The starting design is an antibody Fv directed at a lipoprotein SmpA/OmlA domain-containing protein from Bacteroidota.

Target sequence: MPCSNRKNILRHLRSLPVVFQLSIVLFSLISCNRKINFEKNKWDETTDPVFPSVYRPQMLEDLTTNHKLIGLSYKELVNFLGSPDYKELNSIVYNIVVDYGSDIDPVYYKKMEFSYSKDSVITSFRIMEWKK

Starting design: VH: QVQLVQSGAEVKKPGSSVKVSCKASGGTFSNYAVSWVRQAPGQGLEYLGYIDDLGIEINYNEKFKGRVTITADKSTSTAYMELSSLRSEDTAVYYCAREDEDFDSSGGYFDVWGQGTMVTVSS VL: DVVMTQSPLSLPVTLGQPASISCRSSQSLVDLNGDTSLNWFQQRPGQSPRRLIYKGSNRASGVPDRFSGSGSGTDFTLKISRVEAEDVGVYYCMQFLKTQSTFGQGTKLEIK

The predicted pose of the binder on its target:
């Protein structure tokens, strides 16, 4: 179950006995809140190219705290994380979460943006979050 | 099937420059870095440099820094390597090779090579 | 620079016998994902190089299963289980951990 579907899971459970509802909710909450170590195969996993891997939010803390990202060359970063989702003027971006709700444009996103020097070395990164 | 087709052989005088082209055929240049490697007669392979598919990173072997310029034209799927201030020891076959920017298990470094371009530097 | 050292530089082998080529790097080739940043190439006489092994041990498409790569860290081996006449050529290891890739000196395999 994707973590982004917790609210929908609760709606569908109303017809079940309360004991089953509590067990399913508890299992879902434990799974959705889990923080996991970075793993490239899961970070780059995609079933729909419009959406980032569902594992990226779970890996973000490990990635940002337990890995030395500043000082990597662009080639080293791409080898580590895979291709960026897109390039901005002086930065590259990996999508962490994108939620469209029922809209054609996003209503929420979280992104990781890397800045690089003229020598193509990563100088900083930031986590950007936006909500409609 | 992608092929890398290089420009023809060149004979150059010392002190001049040479520009070798490398064109992707049967596919696109997108999502692939291009590397340049040379091989002097009877010698091993020597890395010259690379350019990524987004143009973010251009890397040169320190031995050739200042003499090698690597460029790419995405619209024609063609990469170029220019070597200036030619010397007789620059006589070699020059190869381009492709790198998959995603570095996945099906791609990787130097999976497709050009046919090579002989550059002869003589007076 | 990461220095790649191959041995032997010349390898005469009897047809049908195994061959083993060693490659050593001046530093570990393990990348941030734990993968080995080493490829092996074959160059037959008069031809462009072709990739045999990628990421230390993975056989490239179309490469016969008599070729295998092994090793870790700084020591790597290319093995040919039974040498055939078509295997004549020069074999190179290459590191791609650093942005400036470097090759070993090459091992010339010959049939004696």
């Amino acid at each position: 179950m994707p973590c982004s579907n917790r609210k929908n899971i609760l709606r569908h459970l109303r017809s079940l006995p309360v004991v089953f509802q509590l067990s399913i909710v508890l299992f879902s909450l434990i799974s959705c809140n889990r923080k996991i170590n970075f793993e490239k195969n899961k970070w780059d996993e995609t079933t729909d190219p419009v959406f980032p891997s569902v594992y990226r939010p779970q890996m973000l803390e490990d990635l940002t705290t337990n890995h030395k990202l500043i000082g990597l060359s662009y080639k080293e970063l791409v080898n580590f994380l895979g291709s960026p989702d897109y390039k901005e003027l002086n930065s590259i971006v990996y999508n962490i979460v994108v939620d469209y709700g029922s809209d054609i444009d996003p209503v929420y996103y979280k992104k990781m943006e890397f800045s690089y020097s003229k020598d193509s070395v990563i100088t900083s990164f930031r986590i950007m979050e936006w909500k409609k | 099937q992608v092929q890398l087709v290089q420009s023809g052989a060149e004979v150059k005088k010392p002190g001049s420059s040479v520009k070798v082209s490398c064109k992707a055929s049967g596919g696109t240049f997108s999502n692939y870095a291009v590397s340049w490697v040379r091989q002097a007669p009877g010698q091993g392979l020597e890395y010259l440099g690379y350019i990524d598919d987004l143009g973010i990173e251009i890397n040169y072997n320190e031995k050739f820094k200042g003499r090698v310029t690597i460029t790419a034209d995405k619209s024609t799927s063609t990469a170029y390597m220019e070597l200036s201030s030619l010397r007789s020891e620059d006589t070699a076959v020059y190869y381009c090779a492709r790198e998959d920017e995603d570095f996945d298990s099906s791609g990787g470094y130097f999976d497709v090579w050009g046919q090579g371009t002989m550059v002869t530097v003589s007076s | 620079d990461v220095v790649m050292t191959q041995s032997p530089l010349s390898l005469p082998v009897t047809l049908g016998q195994p061959a083993s080529i060693s490659c050593r790097s001046s530093q570990s080739l393990v990348d941030l994902n734990g993968d080995t940043s080493l490829n092996w190439f074959q160059q037959r006489p008069g031809q462009s190089p072709r990739r045999l092994i990628y990421k230390g041990s993975n056989r490239a498409s179309g490469v016969p299963d008599r070729f295998s790569g092994s090793g870790s860290g700084t020591d790597f081996t290319l093995k040919i289980s039974r040498v055939e006449a078509e295997d004549v050529g020069v074999y190179y290891c290459m590191q791609f951990l650093k942005t400036q890739s470097t090759f070993g000196q090459g091992t010339k395999l010959e049939i004696k």

Nothing here is measured: structures and outcomes alike are computed predictions. Binder residues carry H: (heavy) or L: (light), target residues have no prefix, and numbering is sequential along each chain.

CDR-H2 lies across Tyr74, Lys75, Lys87, Tyr116 and Ser120. CDR-L1 meets Lys40, Leu72, Asn79 and Phe80, while CDR-L3 reaches Lys75.

## Trial 1

Histidine goes in place of H:Ser30, which has no stable contact, and phenylalanine in place of L:Leu32, which rests against Leu72 and Phe80. With these mutations, the binder is predicted to grip worse, so the start stays. No reliable pose emerges, and neither mutation can be singled out.

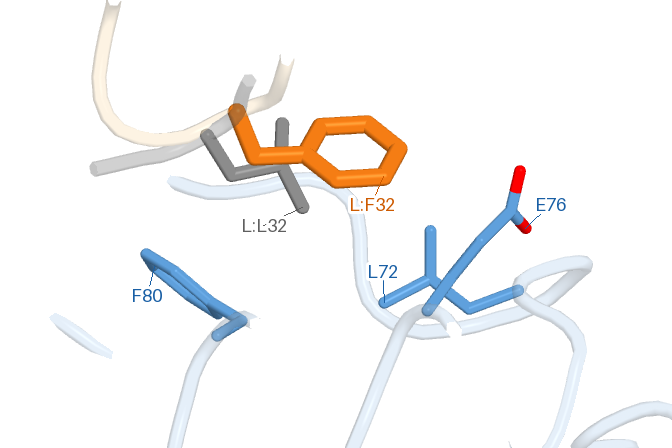
Phenylalanine (orange) in place of L:Leu32 (gray), with target Leu72, Glu76 and Phe80 (blue). Dashes in these pictures mark polar contacts in a single prediction; the text goes by what most predictions agree on, which may be fewer bonds.

## Trial 2

Isoleucine goes in place of H:Asp52, which touches Tyr74, and leucine in place of H:Phe103, which lacks a steady partner. The variant is expected to associate about as readily as the start and is not kept. The isoleucine adds Lys75, the leucine reaches Val78 and H:Asp53 pairs with Lys87, but L:Thr99 leaves Lys75, so the changes may offset one another.

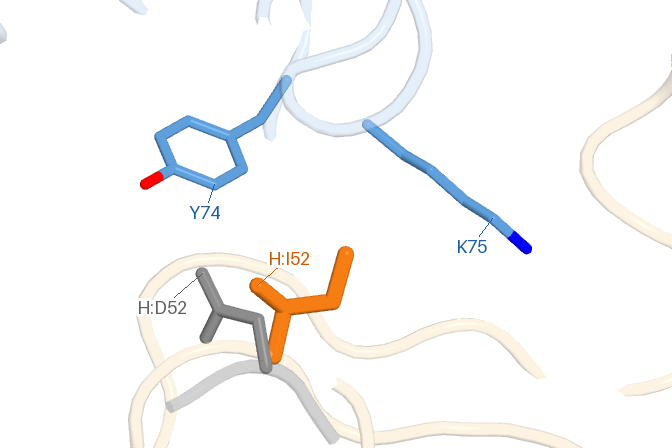
Isoleucine in place of H:Asp52, with Tyr74 and Lys75.

## Trial 3

Phenylalanine again goes in place of L:Leu32, beside Leu72 and Phe80, now with isoleucine in place of L:Ser101, which grazes Lys75. The pair is a predicted loss for binding and is dropped. Its placement is uncertain. Both phenylalanine variants fall behind, hinting that a rigid ring fits this patch less well than leucine.

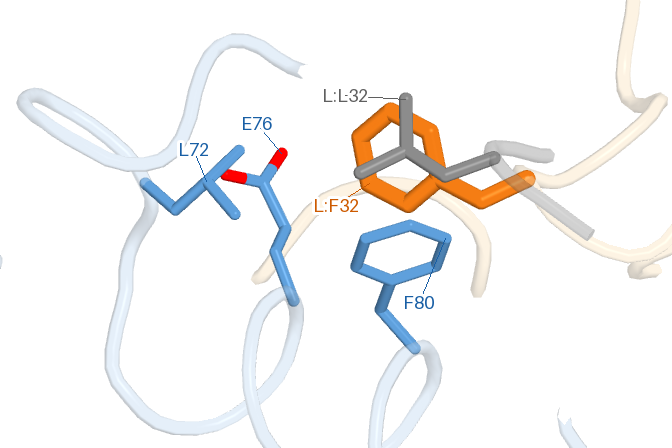
Phenylalanine in place of L:Leu32, with Leu72, Glu76 and Phe80.

## Trial 4

Proline goes in place of H:Leu54, whose backbone hydrogen-bonds to Lys87, and lysine in place of H:Glu99, which has no lasting contact. The modelled grip is worse, and neither is kept. There is no dependable pose, but proline could distort CDR-H2, or lysine could be repelled by the target's lysines.

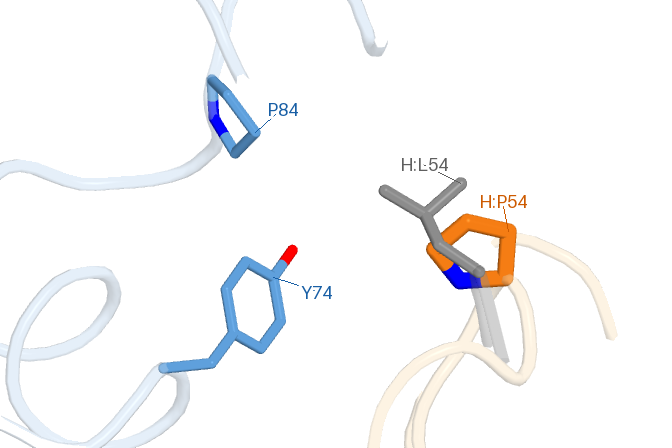
Proline in place of H:Leu54, laid onto the earlier pose, with Tyr74 and Pro84.

## Trial 5

Phenylalanine goes in place of H:Glu101, a CDR-H3 residue with no steady partner. The variant is predicted to associate more readily and becomes the best design so far. The ring settles against Lys75 and Val78, and H:Asn31 now touches Ser83. Valine and the hydrocarbon stem of lysine probably offer a nonpolar surface that a ring covers better than a carboxylate.

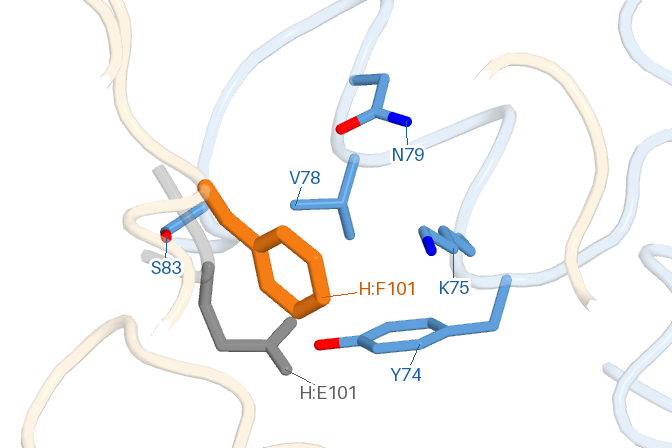
Phenylalanine in place of H:Glu101, with Tyr74, Lys75 and Val78.

## Trial 6

Serine goes in place of H:Asp104, which makes no stable contact. The mutation is computed to be roughly binding-neutral and is not kept. Serine finds no partner either, which may explain the indifference, although H:Asn31 slips off Ser83.

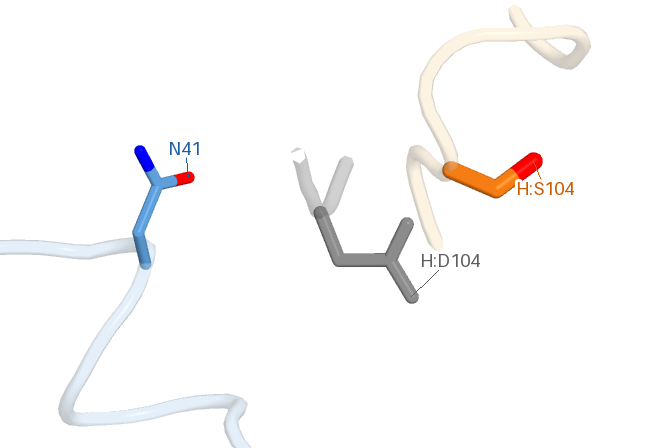
Serine in place of H:Asp104, with Asn41.

## Trial 7

Serine goes in place of H:Tyr109, which brushes Asn79, and tyrosine in place of L:Leu32, the partner of Leu72 and Phe80. The predicted grip is far worse, so both are dropped. The binder cannot be placed confidently. A ring at L:32 is again suspect, though the serine may contribute.

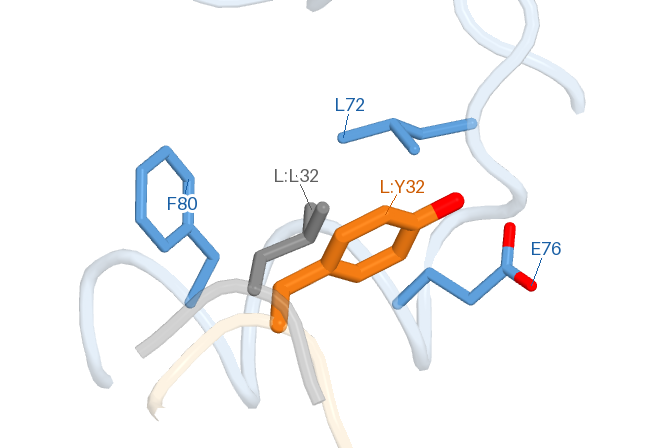
Tyrosine in place of L:Leu32, with Leu72, Glu76 and Phe80.

## Trial 8

Serine goes in place of the unengaged H:Asp104, and glycine in place of H:Tyr109, at the fringe of Asn79. The variant is expected to associate more readily than the best design so far, and both mutations carry forward. The serine grazes Asn41, and the L:Lys98 backbone gains a hydrogen bond to Lys75. Since the serine alone is neutral, glycine seems to make the difference, at least in this pairing. It has no stable contact itself, but may let CDR-H3 settle differently.

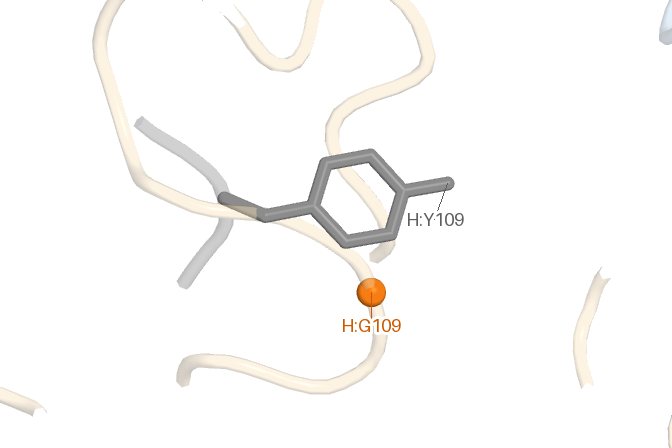
Glycine in place of H:Tyr109, with the old binder laid onto the new pose and no target residue close enough to draw.

## Trial 9

Arginine goes in place of H:Phe101, which covers Lys75 and Val78, and glutamate in place of L:Leu97, which skims Glu76. The pair is a large predicted loss for binding and is discarded. Arginine keeps the packing but brings positive charge close to Lys75, a likely source of repulsion. The glutamate only brushes Asn79, and its share is unknown.

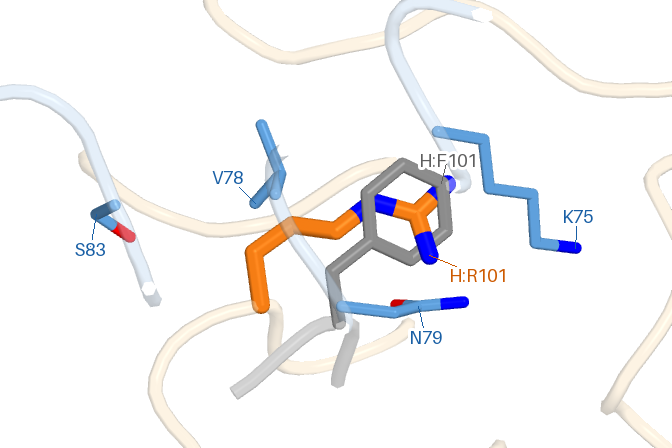
Arginine in place of H:Phe101, with Lys75, Val78, Asn79 and Ser83.

## Trial 10

Tryptophan goes in place of L:Leu32, next to Leu72 and Phe80. Glutamate goes in place of L:Asn33, which lies against Lys40 and Phe80 and hydrogen-bonds to the backbone of Asn79 and Phe80. The binder is modelled to grip worse, and neither is kept. Tryptophan meets Phe38, Lys40 and Phe80 but leaves Leu72, while glutamate merely grazes Lys40. The lost hydrogen bonds may outweigh the added packing.

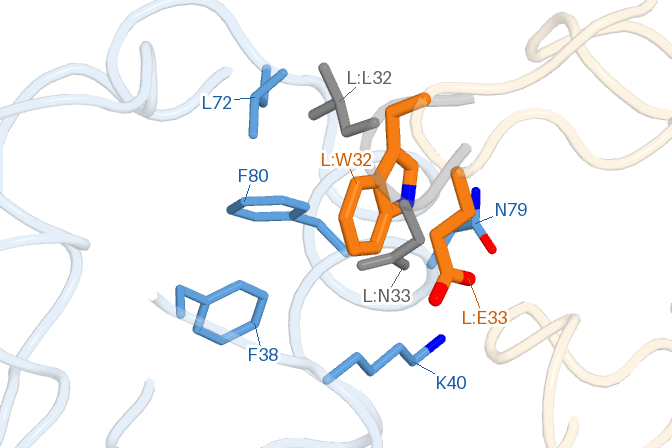
Tryptophan in place of L:Leu32 and glutamate in place of L:Asn33, with Phe38, Lys40, Leu72, Asn79 and Phe80.

## Trial 11

Proline alone goes in place of L:Asn33, the partner of the Asn79 and Phe80 backbone. The variant is predicted to associate far less readily and is dropped. Proline retains only the packing against Phe80, although L:Asp31 regains a hydrogen bond to Asn79. Like glutamate, proline cannot donate hydrogen bonds, which suggests that asparagine's amide matters here.

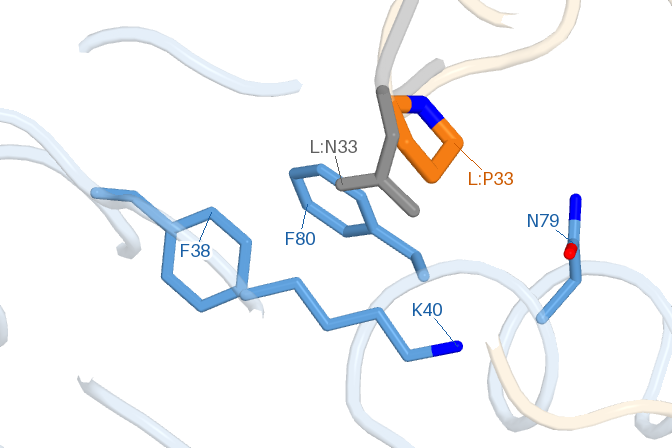
Proline in place of L:Asn33, with Phe38, Lys40, Asn79 and Phe80.

## Trial 12

Lysine goes in place of H:Glu57, which touches Tyr74 and Ser120 and hydrogen-bonds to the Lys75 backbone. This is a large computed loss for binding, so glutamate stays. No trustworthy pose results. The carboxylate probably accepts a bond from a backbone NH near the start of the helix, which lysine's side chain cannot do.

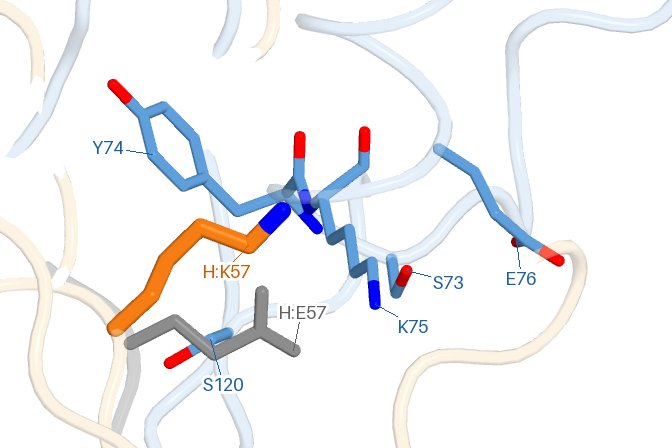
Lysine in place of H:Glu57, laid onto the earlier pose, with Tyr74, Lys75 and Ser120.

## Trial 13

Isoleucine goes in place of H:Leu54, which packs and hydrogen-bonds with Lys87, and arginine in place of L:Phe96, which skims Lys75 and Asn79. The predicted grip is far worse, and both are dropped. The pose is unresolved, but branching near the CDR-H2 backbone or positive charge beside Lys75 could be responsible.

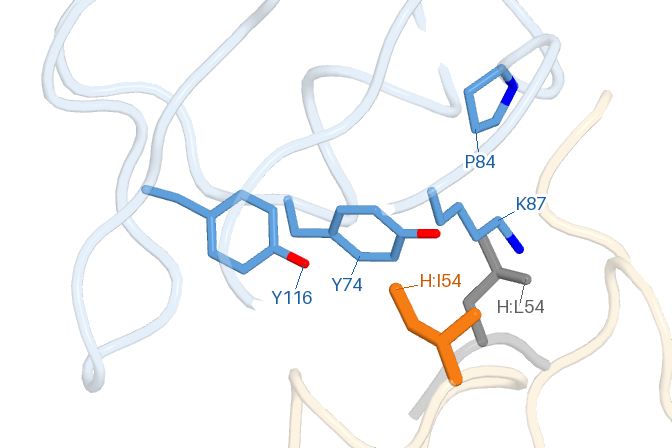
Isoleucine in place of H:Leu54, with Tyr74, Pro84, Lys87 and Tyr116.

## Trial 14

Serine goes in place of H:Asp102, which forms a salt bridge with Lys40 and touches Gly82 but sits near the like-charged Asp44. Proline goes in place of L:Thr99, which brushes Ser73 and Lys75. The variant is expected to associate more readily and becomes the best design so far. The backbones of H:Ser102 and H:Phe103 now hydrogen-bond to Lys40, and H:Phe103 lies against Lys75 and Val78. Relief of repulsion may reseat CDR-H3, though proline, touching only lightly, could help by stiffening CDR-L3.

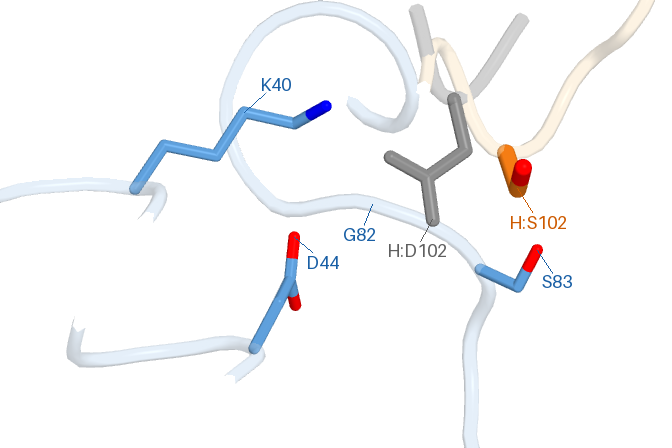
Serine in place of H:Asp102, with Lys40, Asp44, Gly82 and Ser83.

## Trial 15

Lysine goes in place of L:Asp31, which hydrogen-bonds to Asn79, and valine in place of L:Leu32, against Leu72 and Phe80. The pair is a large predicted loss for binding and is not kept. No clear pose emerges, but lysine may forfeit the hydrogen bond and valine may be too short for the patch.

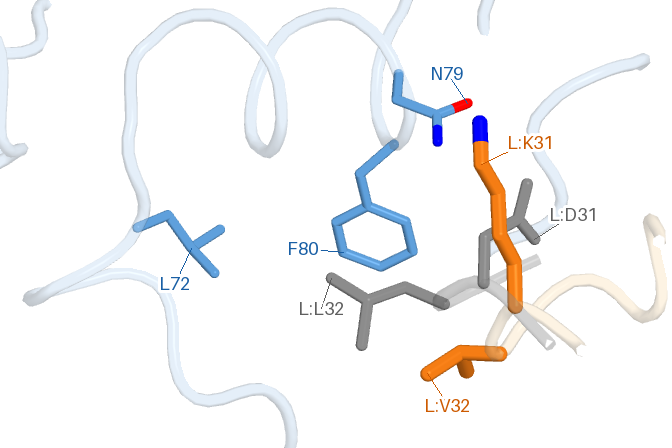
Lysine in place of L:Asp31 and valine in place of L:Leu32, laid onto the earlier pose, with Leu72, Asn79 and Phe80.

## The resulting design

The trial 14 variant is the best overall, with predicted binding far better than the start's. Its new residues are H:Phe101, H:Ser102, H:Ser104, H:Gly109 and L:Pro99.

Final sequence: VH: QVQLVQSGAEVKKPGSSVKVSCKASGGTFSNYAVSWVRQAPGQGLEYLGYIDDLGIEINYNEKFKGRVTITADKSTSTAYMELSSLRSEDTAVYYCAREDFSFSSSGGGFDVWGQGTMVTVSS VL: DVVMTQSPLSLPVTLGQPASISCRSSQSLVDLNGDTSLNWFQQRPGQSPRRLIYKGSNRASGVPDRFSGSGSGTDFTLKISRVEAEDVGVYYCMQFLKPQSTFGQGTKLEIK

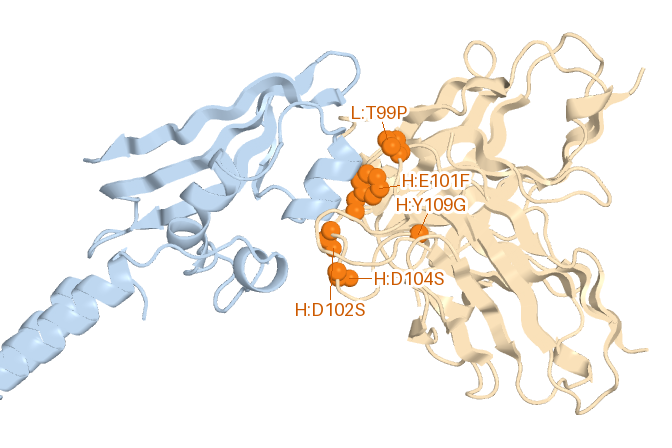
The final complex, with the target pale blue, the binder pale orange and side chains that differ from the start as orange spheres.

The predictions favor a binder that surrounds the helical stretch from Tyr74 to Phe80. In CDR-H3, they favor an uncharged ring at H:101 over Lys75 and Val78, joined in the final model by H:Phe103 and a salt bridge from H:Glu99 to Lys75. Small neutral residues at H:102, H:104 and H:109 and proline at L:99 are favored too, though their gains appear only in pairs.

On the flanks, the predictions favor side chains that hydrogen-bond to the target's backbone: glutamate at H:57 and asparagine at L:33. Beside them, aliphatic H:Leu54, H:Ile56 and L:Leu32 supply packing, and L:Asp31 holds Asn79. The clearest things to avoid are lysine at H:57 and proline at L:33. Paired mutations also argue against rings or valine at L:32, proline or isoleucine at H:54, and added positive charge near Lys75.